The target is a HicA family toxin from a gammaproteobacterial type II toxin-antitoxin system: MSANVKDVLQQLQGAGGSLRCDELRRLLETLGFEVRDGKKAGHKVVTHAGLPSFYSTSYTCGHGKNPEIKPAYVRNIRKMLEEREPELSQWLKGETS

The starting binder is an antibody Fv: VH: QVQLQESGPGLVKPSETLSLTCTVSGFSVTSHTLHWVRQAPGKGLEWLGVIFPDGSTFYNTPFTSRLTISVDTSKNQFSLKLSSVTAADTAVYYCARYDSYVLDHWGQGTLVTVSS VL: EIVLTQSPDFQSVTPKEKVTITCRASQSVLKHLHWYQQKPDQSPKLLIKHASKLESGIPSRFSGSGSGTDFTLTINSLEAEDAATYYCQQTVRFPFTFGQGTKLEIK

Here is the predicted structure of the unmutated complex.
């Protein structure tokens, strides 16, 4: 596991139920993900241009300015990152083998 | 052996729809993301968009309202449709495969001229 | 959108000389910067992938270097067959983008 992916996973685990939507966006962006607004208010769509095997994933932000994200979405993001960690770490280093 | 080959009409009238097909061999359209790139005569390369194995797409911003990329898994083909064409859409159109984080194989290209 | 700016736009060169082409990205592309060669009436041909990795079948006189925002393609001893247009390309973020191209001609 690269230091960048490991660091993000540790931060997600350490946040418990208090992670805010801006924080999650920044963490994902450090790993090369793009986070875009979906059609419904608060809906976020996560994509990665460099990883063709990656499904887009999504999460929902609550109401208001920089709301907290529900722990269930944080767990889903952690699981996706854990499952794709080898591929993501290679991509972050610019390696193909 | 990985090969991609573009096909379609070389002449399209203004306001009509440009339609191209890319036939691939040596790999399945379901195993890679597949891309369209074009090059106007004497100009540089312009990326148009991508289709993923699950059929989802991403289009370059200028083309979001006019471009459709689709896949036909039974024929091992993917296609491009560009609606409401003008002379500015005259270009050589390439299909390409994304593998190992790079567009590693390209078709030979096909010239499409938009003219009345 | 990530803009790639190549330098120079055009260069007329003498055979056997060293040629250097640069590509600058408007934001980091890590090592996901690739170089293509395109001869008239041909499709682009991949030369260098991931900044510095030579594609199979490409002569060793071609090399690449860089990471982040500043990249260089080098042809150590130019041959007549190297007359072509060269493009850099990034694959970090959609839309994928290309540099404007560098045309090399033989004196």
């Amino acid at each position: 596991m690269s230091a960048n992916v490991k660091d993000v996973l540790q931060q997600l685990q350490g946040a418990g139920g208090s992670l805010r939507c801006d924080e999650l966006r920044r963490l994902l962006e450090t790993l090369g993900f793009e986070v875009r607004d979906g059609k419904k208010a608060g809906h976020k769509v996560v994509t990665h241009a460099g990883l063709p095997s990656f499904y887009s994933t999504s999460y929902t932000c609550g109401h208001g300015k920089n709301p907290e994200i529900k722990p269930a979405y944080v767990r889903n993001i952690r699981k996706m990152l854990e499952e794709r960690e080898p591929e993501l770490s290679q991509w972050l280093k610019g390696e193909t083998s | 052996q990985v090969q991609l080959q573009e096909s379609g009409p070389g002449l399209v009238k203004p306001s009509e729809t440009l339609s191209l097909t890319c036939t691939v061999s040596g790999f399945s359209v379901t195993s890679h993301t597949l891309h369209w790139v074009r090059q106007a005569p004497g100009k540089g390369l312009e990326w148009l968009g991508v289709i993923f194995p699950d059929g989802s797409t991403f289009y370059n911003t200028p083309f979001t309202s006019r471009l459709t990329i689709s896949v036909d898994t039974s024929k091992n083909q993917f296609s491009l449709k560009l609606s409401s064409v003008t002379a500015a859409d005259t270009a050589v159109y390439y299909c390409a495969r994304y593998d190992s984080y790079v567009l590693d194989h390209w078709g030979q290209g096909t010239l499409v001229t938009v003219s009345s | 959108e990530i803009v790639l700016t190549q330098s120079p736009d055009f260069q007329s060169v003498t055979p056997k000389e060293k040629v250097t082409i640069t590509c600058r990205a408007s934001q980091s592309v890590l090592k996901h910067l690739h170089w293509y060669q395109q001869k008239p009436d041909q499709s682009p041909k991949l030369l260098i992938k991931h900044a510095s990795k030579l594609e199979s079948g490409i002569p060793s006189r071609f090399s690449g270097s860089g990471s982040g925002t500043d990249f260089t393609l080098t042809i150590n001893s130019l041959e007549a067959e190297d007359a072509a247009t060269y493009y850099c390309q990034q694959t970090v973020r959609f839309p994928f983008t290309f540099g404007q191209g560098t045309k090399l001609e033989i004196k």

The site spans target strands carrying Glu34, Arg36 and Thr47, a loop from Ala49 to Ser56, a helix bearing Trp91, and the tail beyond it. Antibody residues are marked heavy or light and numbered sequentially along each chain. Every structure and outcome here reflects a computed view of the interface, not a laboratory measurement. Each design is compared with its parent, the best design so far.

Problem: Heavy serine 56, without a steady contact, goes to tyrosine, and light arginine 93, salt-bridged to target Glu34, goes to lysine. Does this impair binding?

Solution: No, predicted binding improves, and both substitutions carry forward. Heavy Tyr56 rests against target Thr47, while light Lys93 only grazes target Glu34 and Ala49. Other contacts form with target Leu51, Pro52 and Gly94. The added packing may outweigh the lost salt bridge.

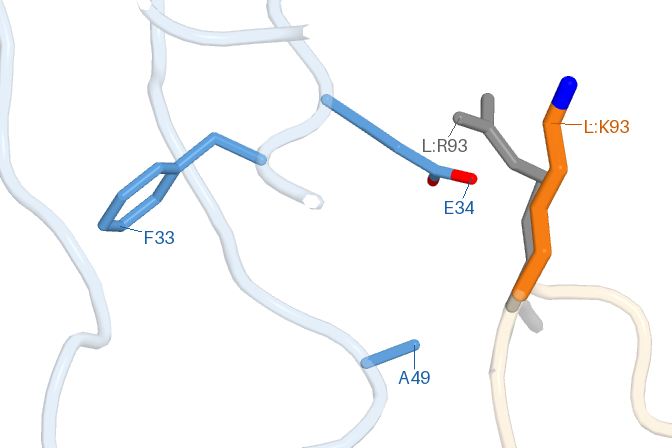
Light arginine 93 (old, gray) to lysine (new, orange), with target Phe33, Glu34 and Ala49 in blue. In every panel, a dashed line is a polar contact in that particular model; the description keeps to bonds found in a majority of the models.

Problem: Heavy tyrosine 98 goes to threonine and light histidine 50 to asparagine. The tyrosine lies against target Gly50 and Pro52, hydrogen-bonding to the Gly50 backbone; the histidine touches target Thr96. Is this bad news for binding?

Solution: Yes, predicted binding suffers badly, and the parent stays. No reliable pose emerges. Threonine is probably too short to replace the tyrosine's hydrogen bond, though either substitution could be responsible.

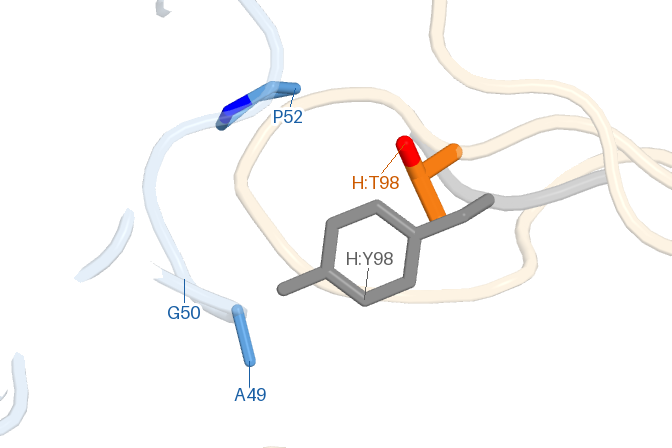
Heavy tyrosine 98 to threonine, with target Ala49, Gly50 and Pro52.

Problem: Heavy aspartate 54, against target Tyr55, becomes methionine, and light histidine 50, against target Thr96, becomes threonine. Is binding lower or higher?

Solution: Much lower, by prediction, so the parent stands. The antibody cannot be placed with confidence. Both replacements of light His50 accompany this result, hinting that its ring matters, but neither is tested alone.

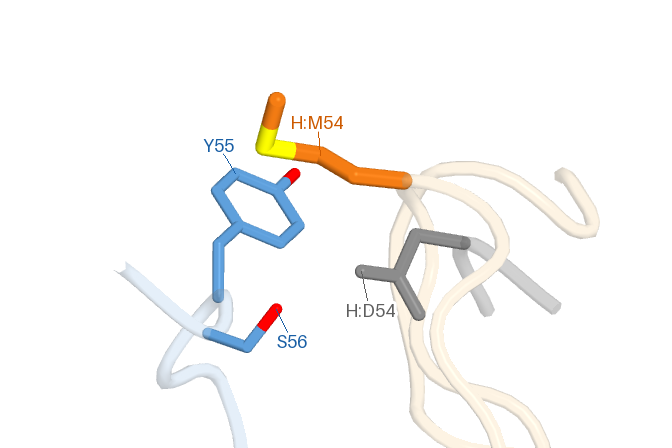
Heavy aspartate 54 to methionine, with target Tyr55 and Ser56.

Problem: Heavy threonine 33, touching target Pro52, goes to glutamate, and heavy tyrosine 56, touching target Thr47, returns to serine. In short, what is the expected effect?

Solution: Binding is expected to diminish greatly, and neither substitution is kept. There is no dependable pose to inspect. One possibility is that glutamate brings an unpaired charge against an uncharged stretch of the target loop.

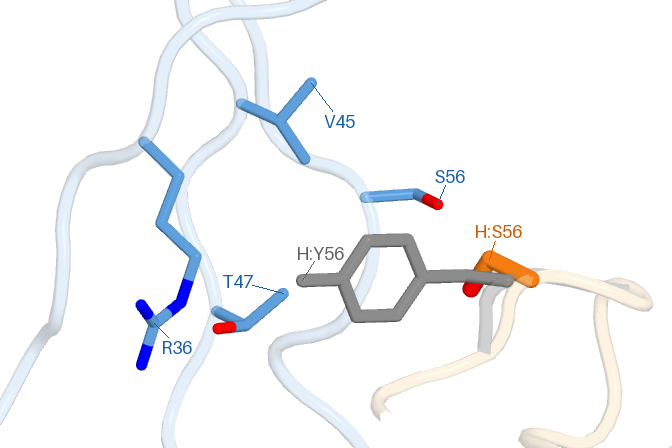
Heavy tyrosine 56 to serine, laid onto the parent's pose, with target Arg36, Val45, Thr47 and Ser56.

Problem: Heavy phenylalanine 58, against target Arg36, goes to leucine, and light lysine 93, grazing target Glu34 and Ala49, returns to arginine. Is binding impaired?

Solution: No, modelled binding improves, making this the parent. Heavy Leu58 still meets target Arg36, and light Arg93 restores the salt bridge to target Glu34, plausibly because its broad guanidinium pairs well with a carboxylate. Nearby packing rearranges: heavy Phe52 moves from target Pro52 to Thr47, heavy Pro53 and Tyr56 gain target Tyr55 and Val45 respectively, and heavy Thr33 and Asp54 lose packing. Either substitution could account for the gain.

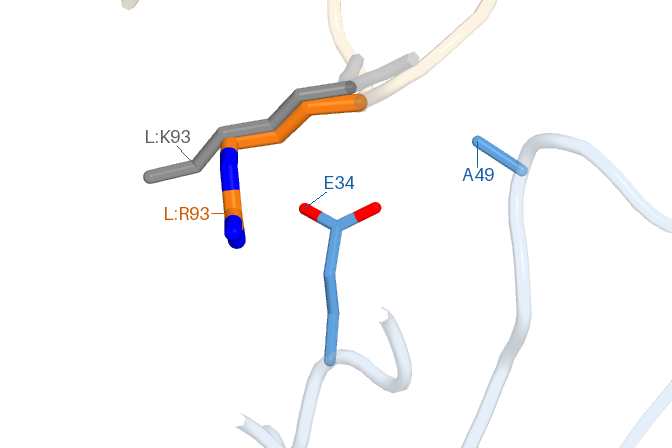
Light lysine 93 to arginine, with target Glu34 and Ala49.

Problem: Heavy threonine 33, now just brushing target Tyr55, becomes asparagine, and heavy threonine 57, with no lasting contact, becomes tyrosine. Is that bad news?

Solution: No, good news: predicted binding rises, and this becomes the parent. Heavy Asn33 and Asp54 settle against target Tyr55, although heavy Tyr98 loses a hydrogen bond to the target Ala49 backbone. Asparagine's slightly longer reach may help. Heavy Tyr57 finds no steady partner, so any contribution from it is presumably indirect.

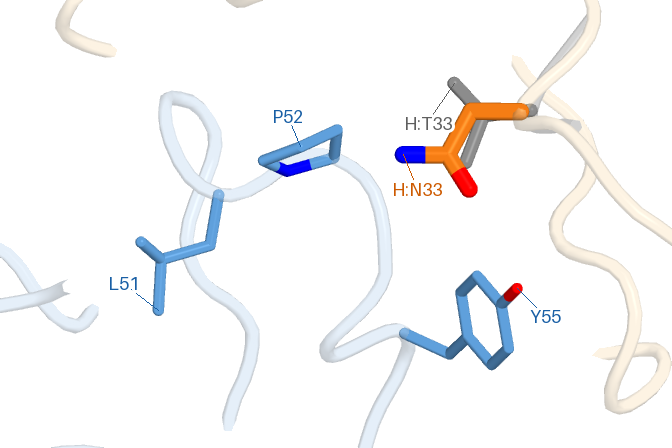
Heavy threonine 33 to asparagine, with target Leu51, Pro52 and Tyr55.

Problem: Heavy asparagine 33, against target Tyr55, goes to leucine, and heavy leucine 58, against target Arg36, goes to tyrosine. Does binding come out lower or higher?

Solution: Far lower in the prediction; the parent remains. Heavy Leu33 meets target Pro52 instead, while heavy Tyr58 retains target Arg36. Heavy Phe52 leaves target Thr47, and hydrogen bonds to target Ser56 and Glu34 disappear, suggesting that the bulkier pair displaces its neighbours.

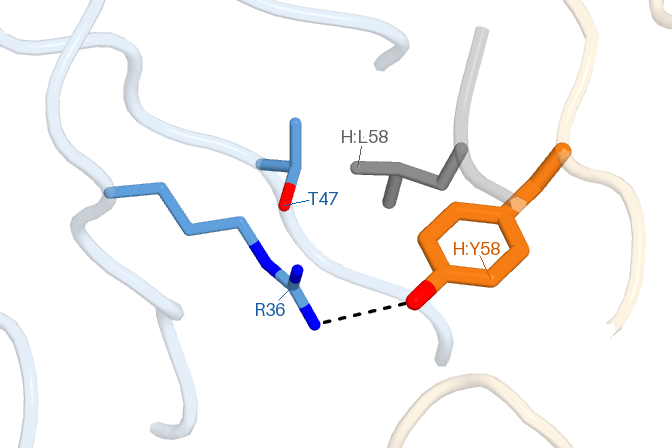
Heavy leucine 58 to tyrosine, with target Arg36 and Thr47.

Problem: Heavy leucine 58, beside target Arg36, becomes proline, and heavy tyrosine 98, holding target Gly50 and Pro52, becomes arginine. Briefly, what should we expect?

Solution: Expect greatly diminished binding, with no change of parent. Heavy Pro58 makes no stable contact. Heavy Arg98 hydrogen-bonds to the target Ala49 backbone but gives up the tyrosine's contacts. A flexible, charged chain seems a poor replacement for a flat ring on this loop.

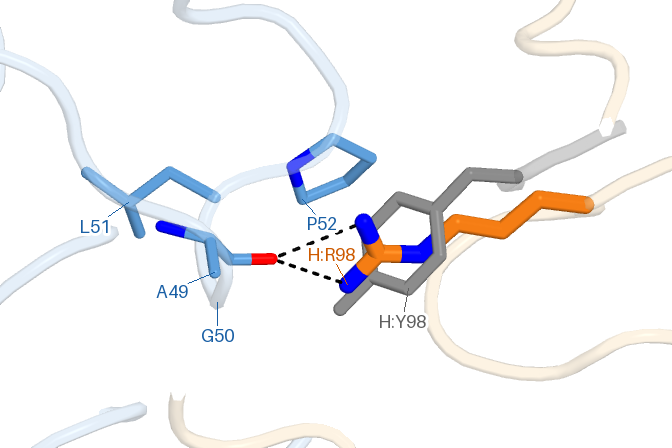
Heavy tyrosine 98 to arginine, with target Ala49, Gly50, Leu51 and Pro52.

Problem: Heavy asparagine 33, touching target Tyr55, goes to tyrosine, and light lysine 31, touching target Gly94, goes to histidine. Do these substitutions impair binding?

Solution: Yes, computed binding is severely impaired, and both are dropped. Heavy Tyr33 contacts target Pro52 and Tyr55 and hydrogen-bonds to the target backbone at Leu51 and Tyr55; light His31 keeps target Gly94. These contacts do not explain the loss.

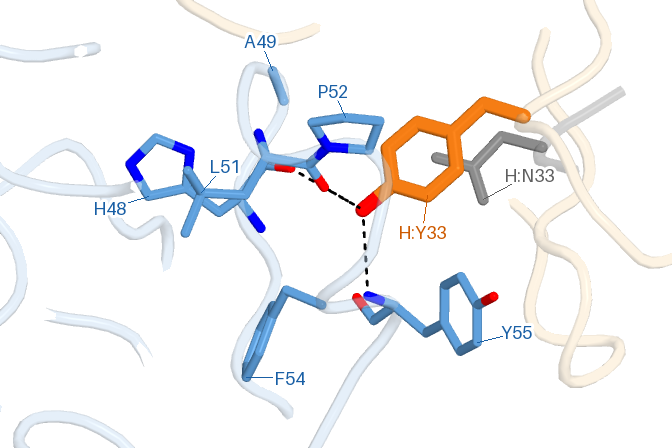
Heavy asparagine 33 to tyrosine, with target residues including Leu51, Pro52 and Tyr55.

Problem: Heavy tyrosine 57, lacking a steady partner, returns to threonine, and heavy leucine 58, against target Arg36, returns to phenylalanine. Frankly, is this bad news?

Solution: Yes, predicted binding suffers, so the parent holds. Heavy Thr57 remains unengaged, heavy Phe58 meets target Arg36, and light Phe96 gains target Ala49. The contacts offer no clear cause, though the result fits a preference for leucine at heavy 58.

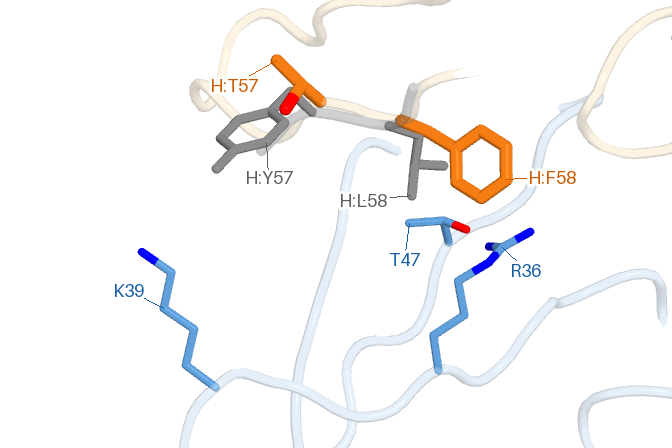
Heavy leucine 58 to phenylalanine and tyrosine 57 to threonine, with target Arg36, Lys39 and Thr47.

Problem: Heavy phenylalanine 52, contacting target Thr47 and Tyr55, becomes leucine, and heavy tyrosine 56, covering target Val45, Thr47 and Ser56, becomes serine. Is binding lower or higher afterwards?

Solution: Much lower, as modelled, and the parent stays. The pose shifts: heavy Leu52 lies along target Ser53, Phe54 and Tyr55, and heavy Ser56 meets target Tyr55. New hydrogen bonds form elsewhere, but heavy Pro53 and Asp54 lose loop contacts. Removing both rings probably releases the hold on target Thr47.

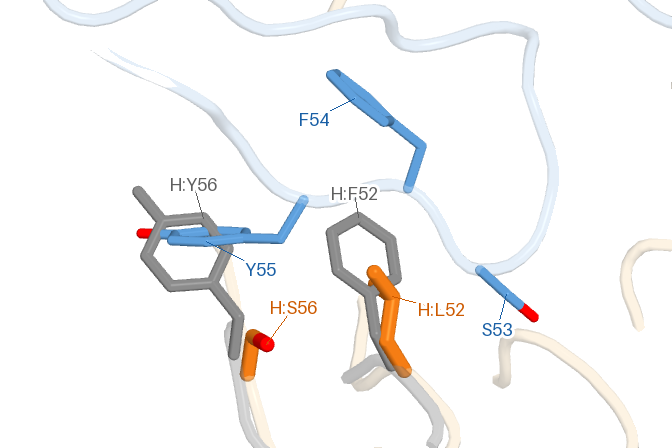
Heavy phenylalanine 52 to leucine and tyrosine 56 to serine, with the parent laid onto the new pose beside target Ser53, Phe54 and Tyr55.

Problem: Heavy leucine 58, against target Arg36, goes to methionine. Light phenylalanine 94, which touches target Ala49 and hydrogen-bonds through its backbone to target Glu34, goes to isoleucine. What is the expected effect?

Solution: Binding is expected to fall sharply; neither substitution is kept. Heavy Met58 only skims target Arg36 and Thr47, and light Ile94 keeps target Ala49 but loses the hydrogen bond. Heavy Phe52 and Pro53 also lose their packing, so the disturbance appears to spread.

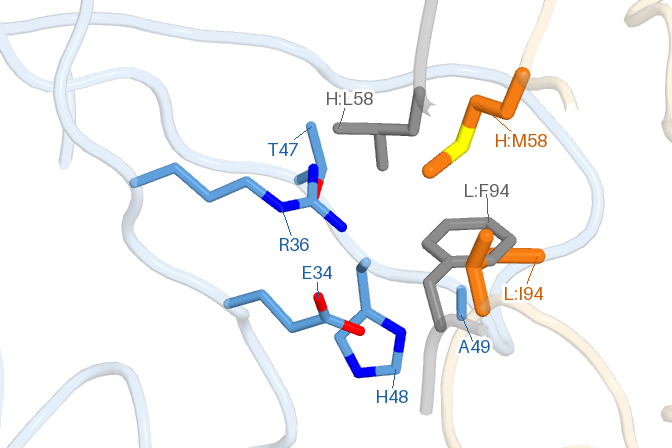
Light phenylalanine 94 to isoleucine and heavy leucine 58 to methionine, with target Glu34, Arg36, Thr47, His48 and Ala49.

Problem: Heavy serine 31, brushing target Tyr55, becomes isoleucine, and heavy tyrosine 98, on target Gly50 and Pro52, becomes valine. Does this impair binding?

Solution: Yes, predicted binding is greatly impaired, leaving the parent in place. Heavy Ile31 merely grazes target Ser53 and Tyr55. Heavy Val98 retains target Pro52 but has no hydroxyl for the Gly50 backbone, and heavy Phe52 leaves target Tyr55. These losses likely outweigh the contacts gained nearby.

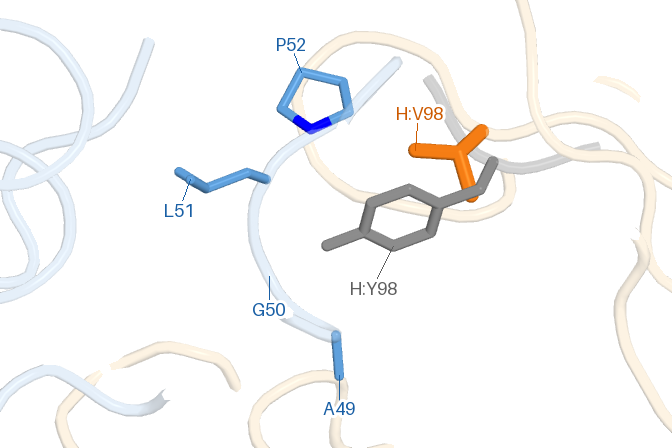
Heavy tyrosine 98 to valine, with target Ala49, Gly50, Leu51 and Pro52.

Problem: Heavy phenylalanine 52, against target Thr47 and Tyr55, goes to tryptophan, and light leucine 30, against target Trp91 and Leu92, goes to valine. Is this bad news for binding?

Solution: Yes, modelled binding suffers, and the parent stands. Heavy Trp52 keeps both partners and heavy Tyr98 gains a bond to the target Ala49 backbone, but heavy Asp54 loses its bond to the target Ser56 backbone. Light Val30 only brushes target Leu92, Lys93 and Gly94, apparently too short to reach Trp91.

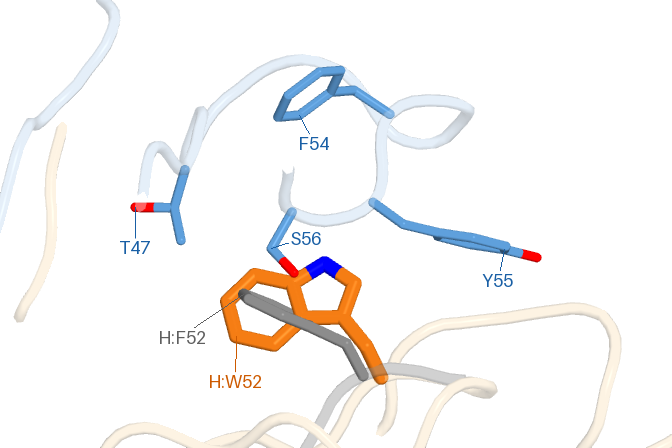
Heavy phenylalanine 52 to tryptophan, with target Thr47, Phe54, Tyr55 and Ser56.

Problem: Heavy tyrosine 56, covering target Val45, Thr47 and Ser56, becomes serine, and heavy leucine 58, against target Arg36, becomes valine. Is binding lower or higher?

Solution: Neither; predicted binding is essentially the same, and the parent is retained. Heavy Ser56 hydrogen-bonds to target Ser56, and heavy Val58 keeps target Arg36. Light Phe96 gains target Ala49 while light Leu30 loses target Trp91. The new bond may offset the missing ring, which suggests that the earlier losses with this serine depend on its companion substitutions.

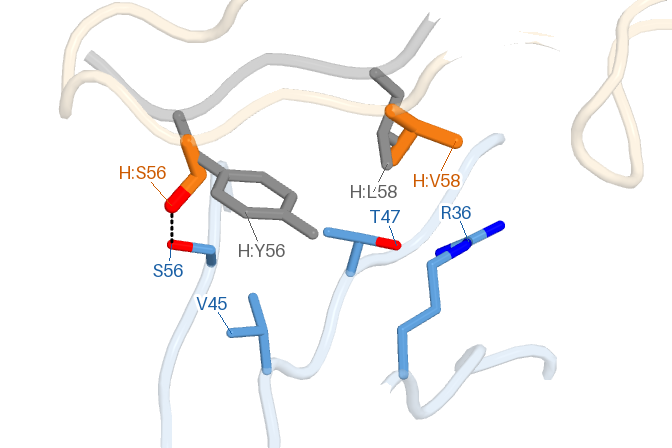
Heavy tyrosine 56 to serine and leucine 58 to valine, with target Arg36, Val45, Thr47 and Ser56.

Problem: Heavy serine 31, grazing target Tyr55, goes to isoleucine, and heavy proline 53, resting on that same ring, goes to phenylalanine. What effect is expected?

Solution: Binding is expected to diminish greatly, and both are dropped. Heavy Ile31 skims target Ser53 and Tyr55, and heavy Phe53 keeps target Tyr55. The contacts leave the decline unexplained. Proline may shape its loop, or isoleucine may be unwelcome at heavy 31.

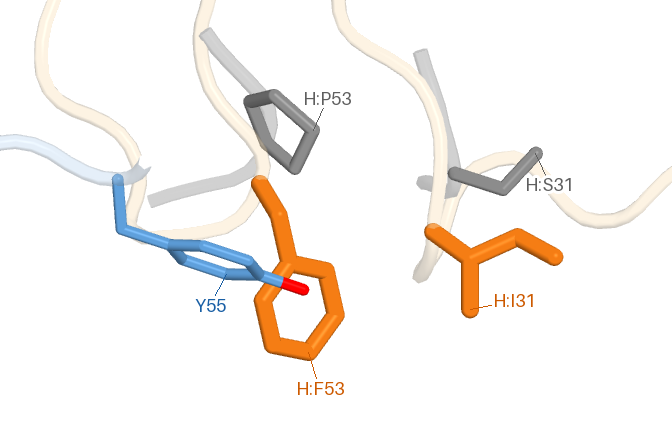
Heavy proline 53 to phenylalanine and serine 31 to isoleucine, with target Tyr55.

The best design overall is the sixth, predicted to bind far better than the start: VH: QVQLQESGPGLVKPSETLSLTCTVSGFSVTSHNLHWVRQAPGKGLEWLGVIFPDGYYLYNTPFTSRLTISVDTSKNQFSLKLSSVTAADTAVYYCARYDSYVLDHWGQGTLVTVSS VL: EIVLTQSPDFQSVTPKEKVTITCRASQSVLKHLHWYQQKPDQSPKLLIKHASKLESGIPSRFSGSGSGTDFTLTINSLEAEDAATYYCQQTVRFPFTFGQGTKLEIK

Its confidently modelled complex carries four heavy substitutions: threonine 33 to asparagine, serine 56 to tyrosine, threonine 57 to tyrosine and phenylalanine 58 to leucine.

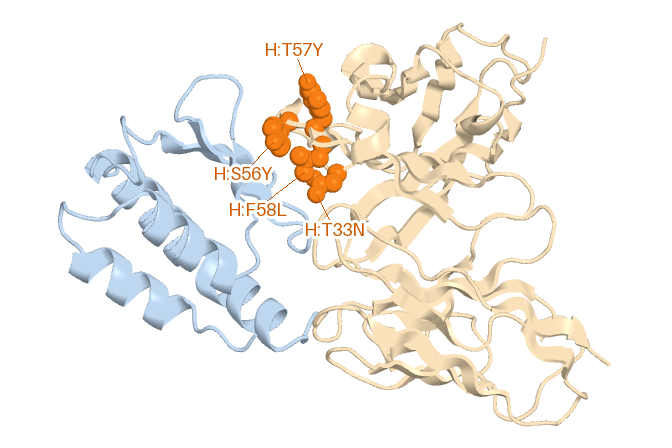
The final complex, with the target pale blue, the antibody pale orange and side chains that differ from the start as orange spheres.

What, then, does this target want? Along its loop, the predictions favor heavy Tyr98, offering a ring and hydroxyl to target Gly50, and a small, neutral, polar residue at heavy 33, joining heavy Phe52, Pro53 and Asp54 around target Tyr55. On the strands, they favor a branched aliphatic residue at heavy 58 against target Arg36, and light Arg93 and the light Phe94 backbone at target Glu34. Heavy 56 can pack as tyrosine or, alongside heavy Val58, hydrogen-bond as serine. Around target Trp91 and Thr96, the favored design retains heavy Tyr101 and light Leu30, His32, His50 and Val92.

Since the substitutions come in pairs, individual preferences remain inferences. With that caution, the predictions favor keeping heavy Tyr98 and light His50, and avoiding bulk or charge at heavy 33, isoleucine at heavy 31, resizing at heavy 52, and aromatics, proline or methionine at heavy 58.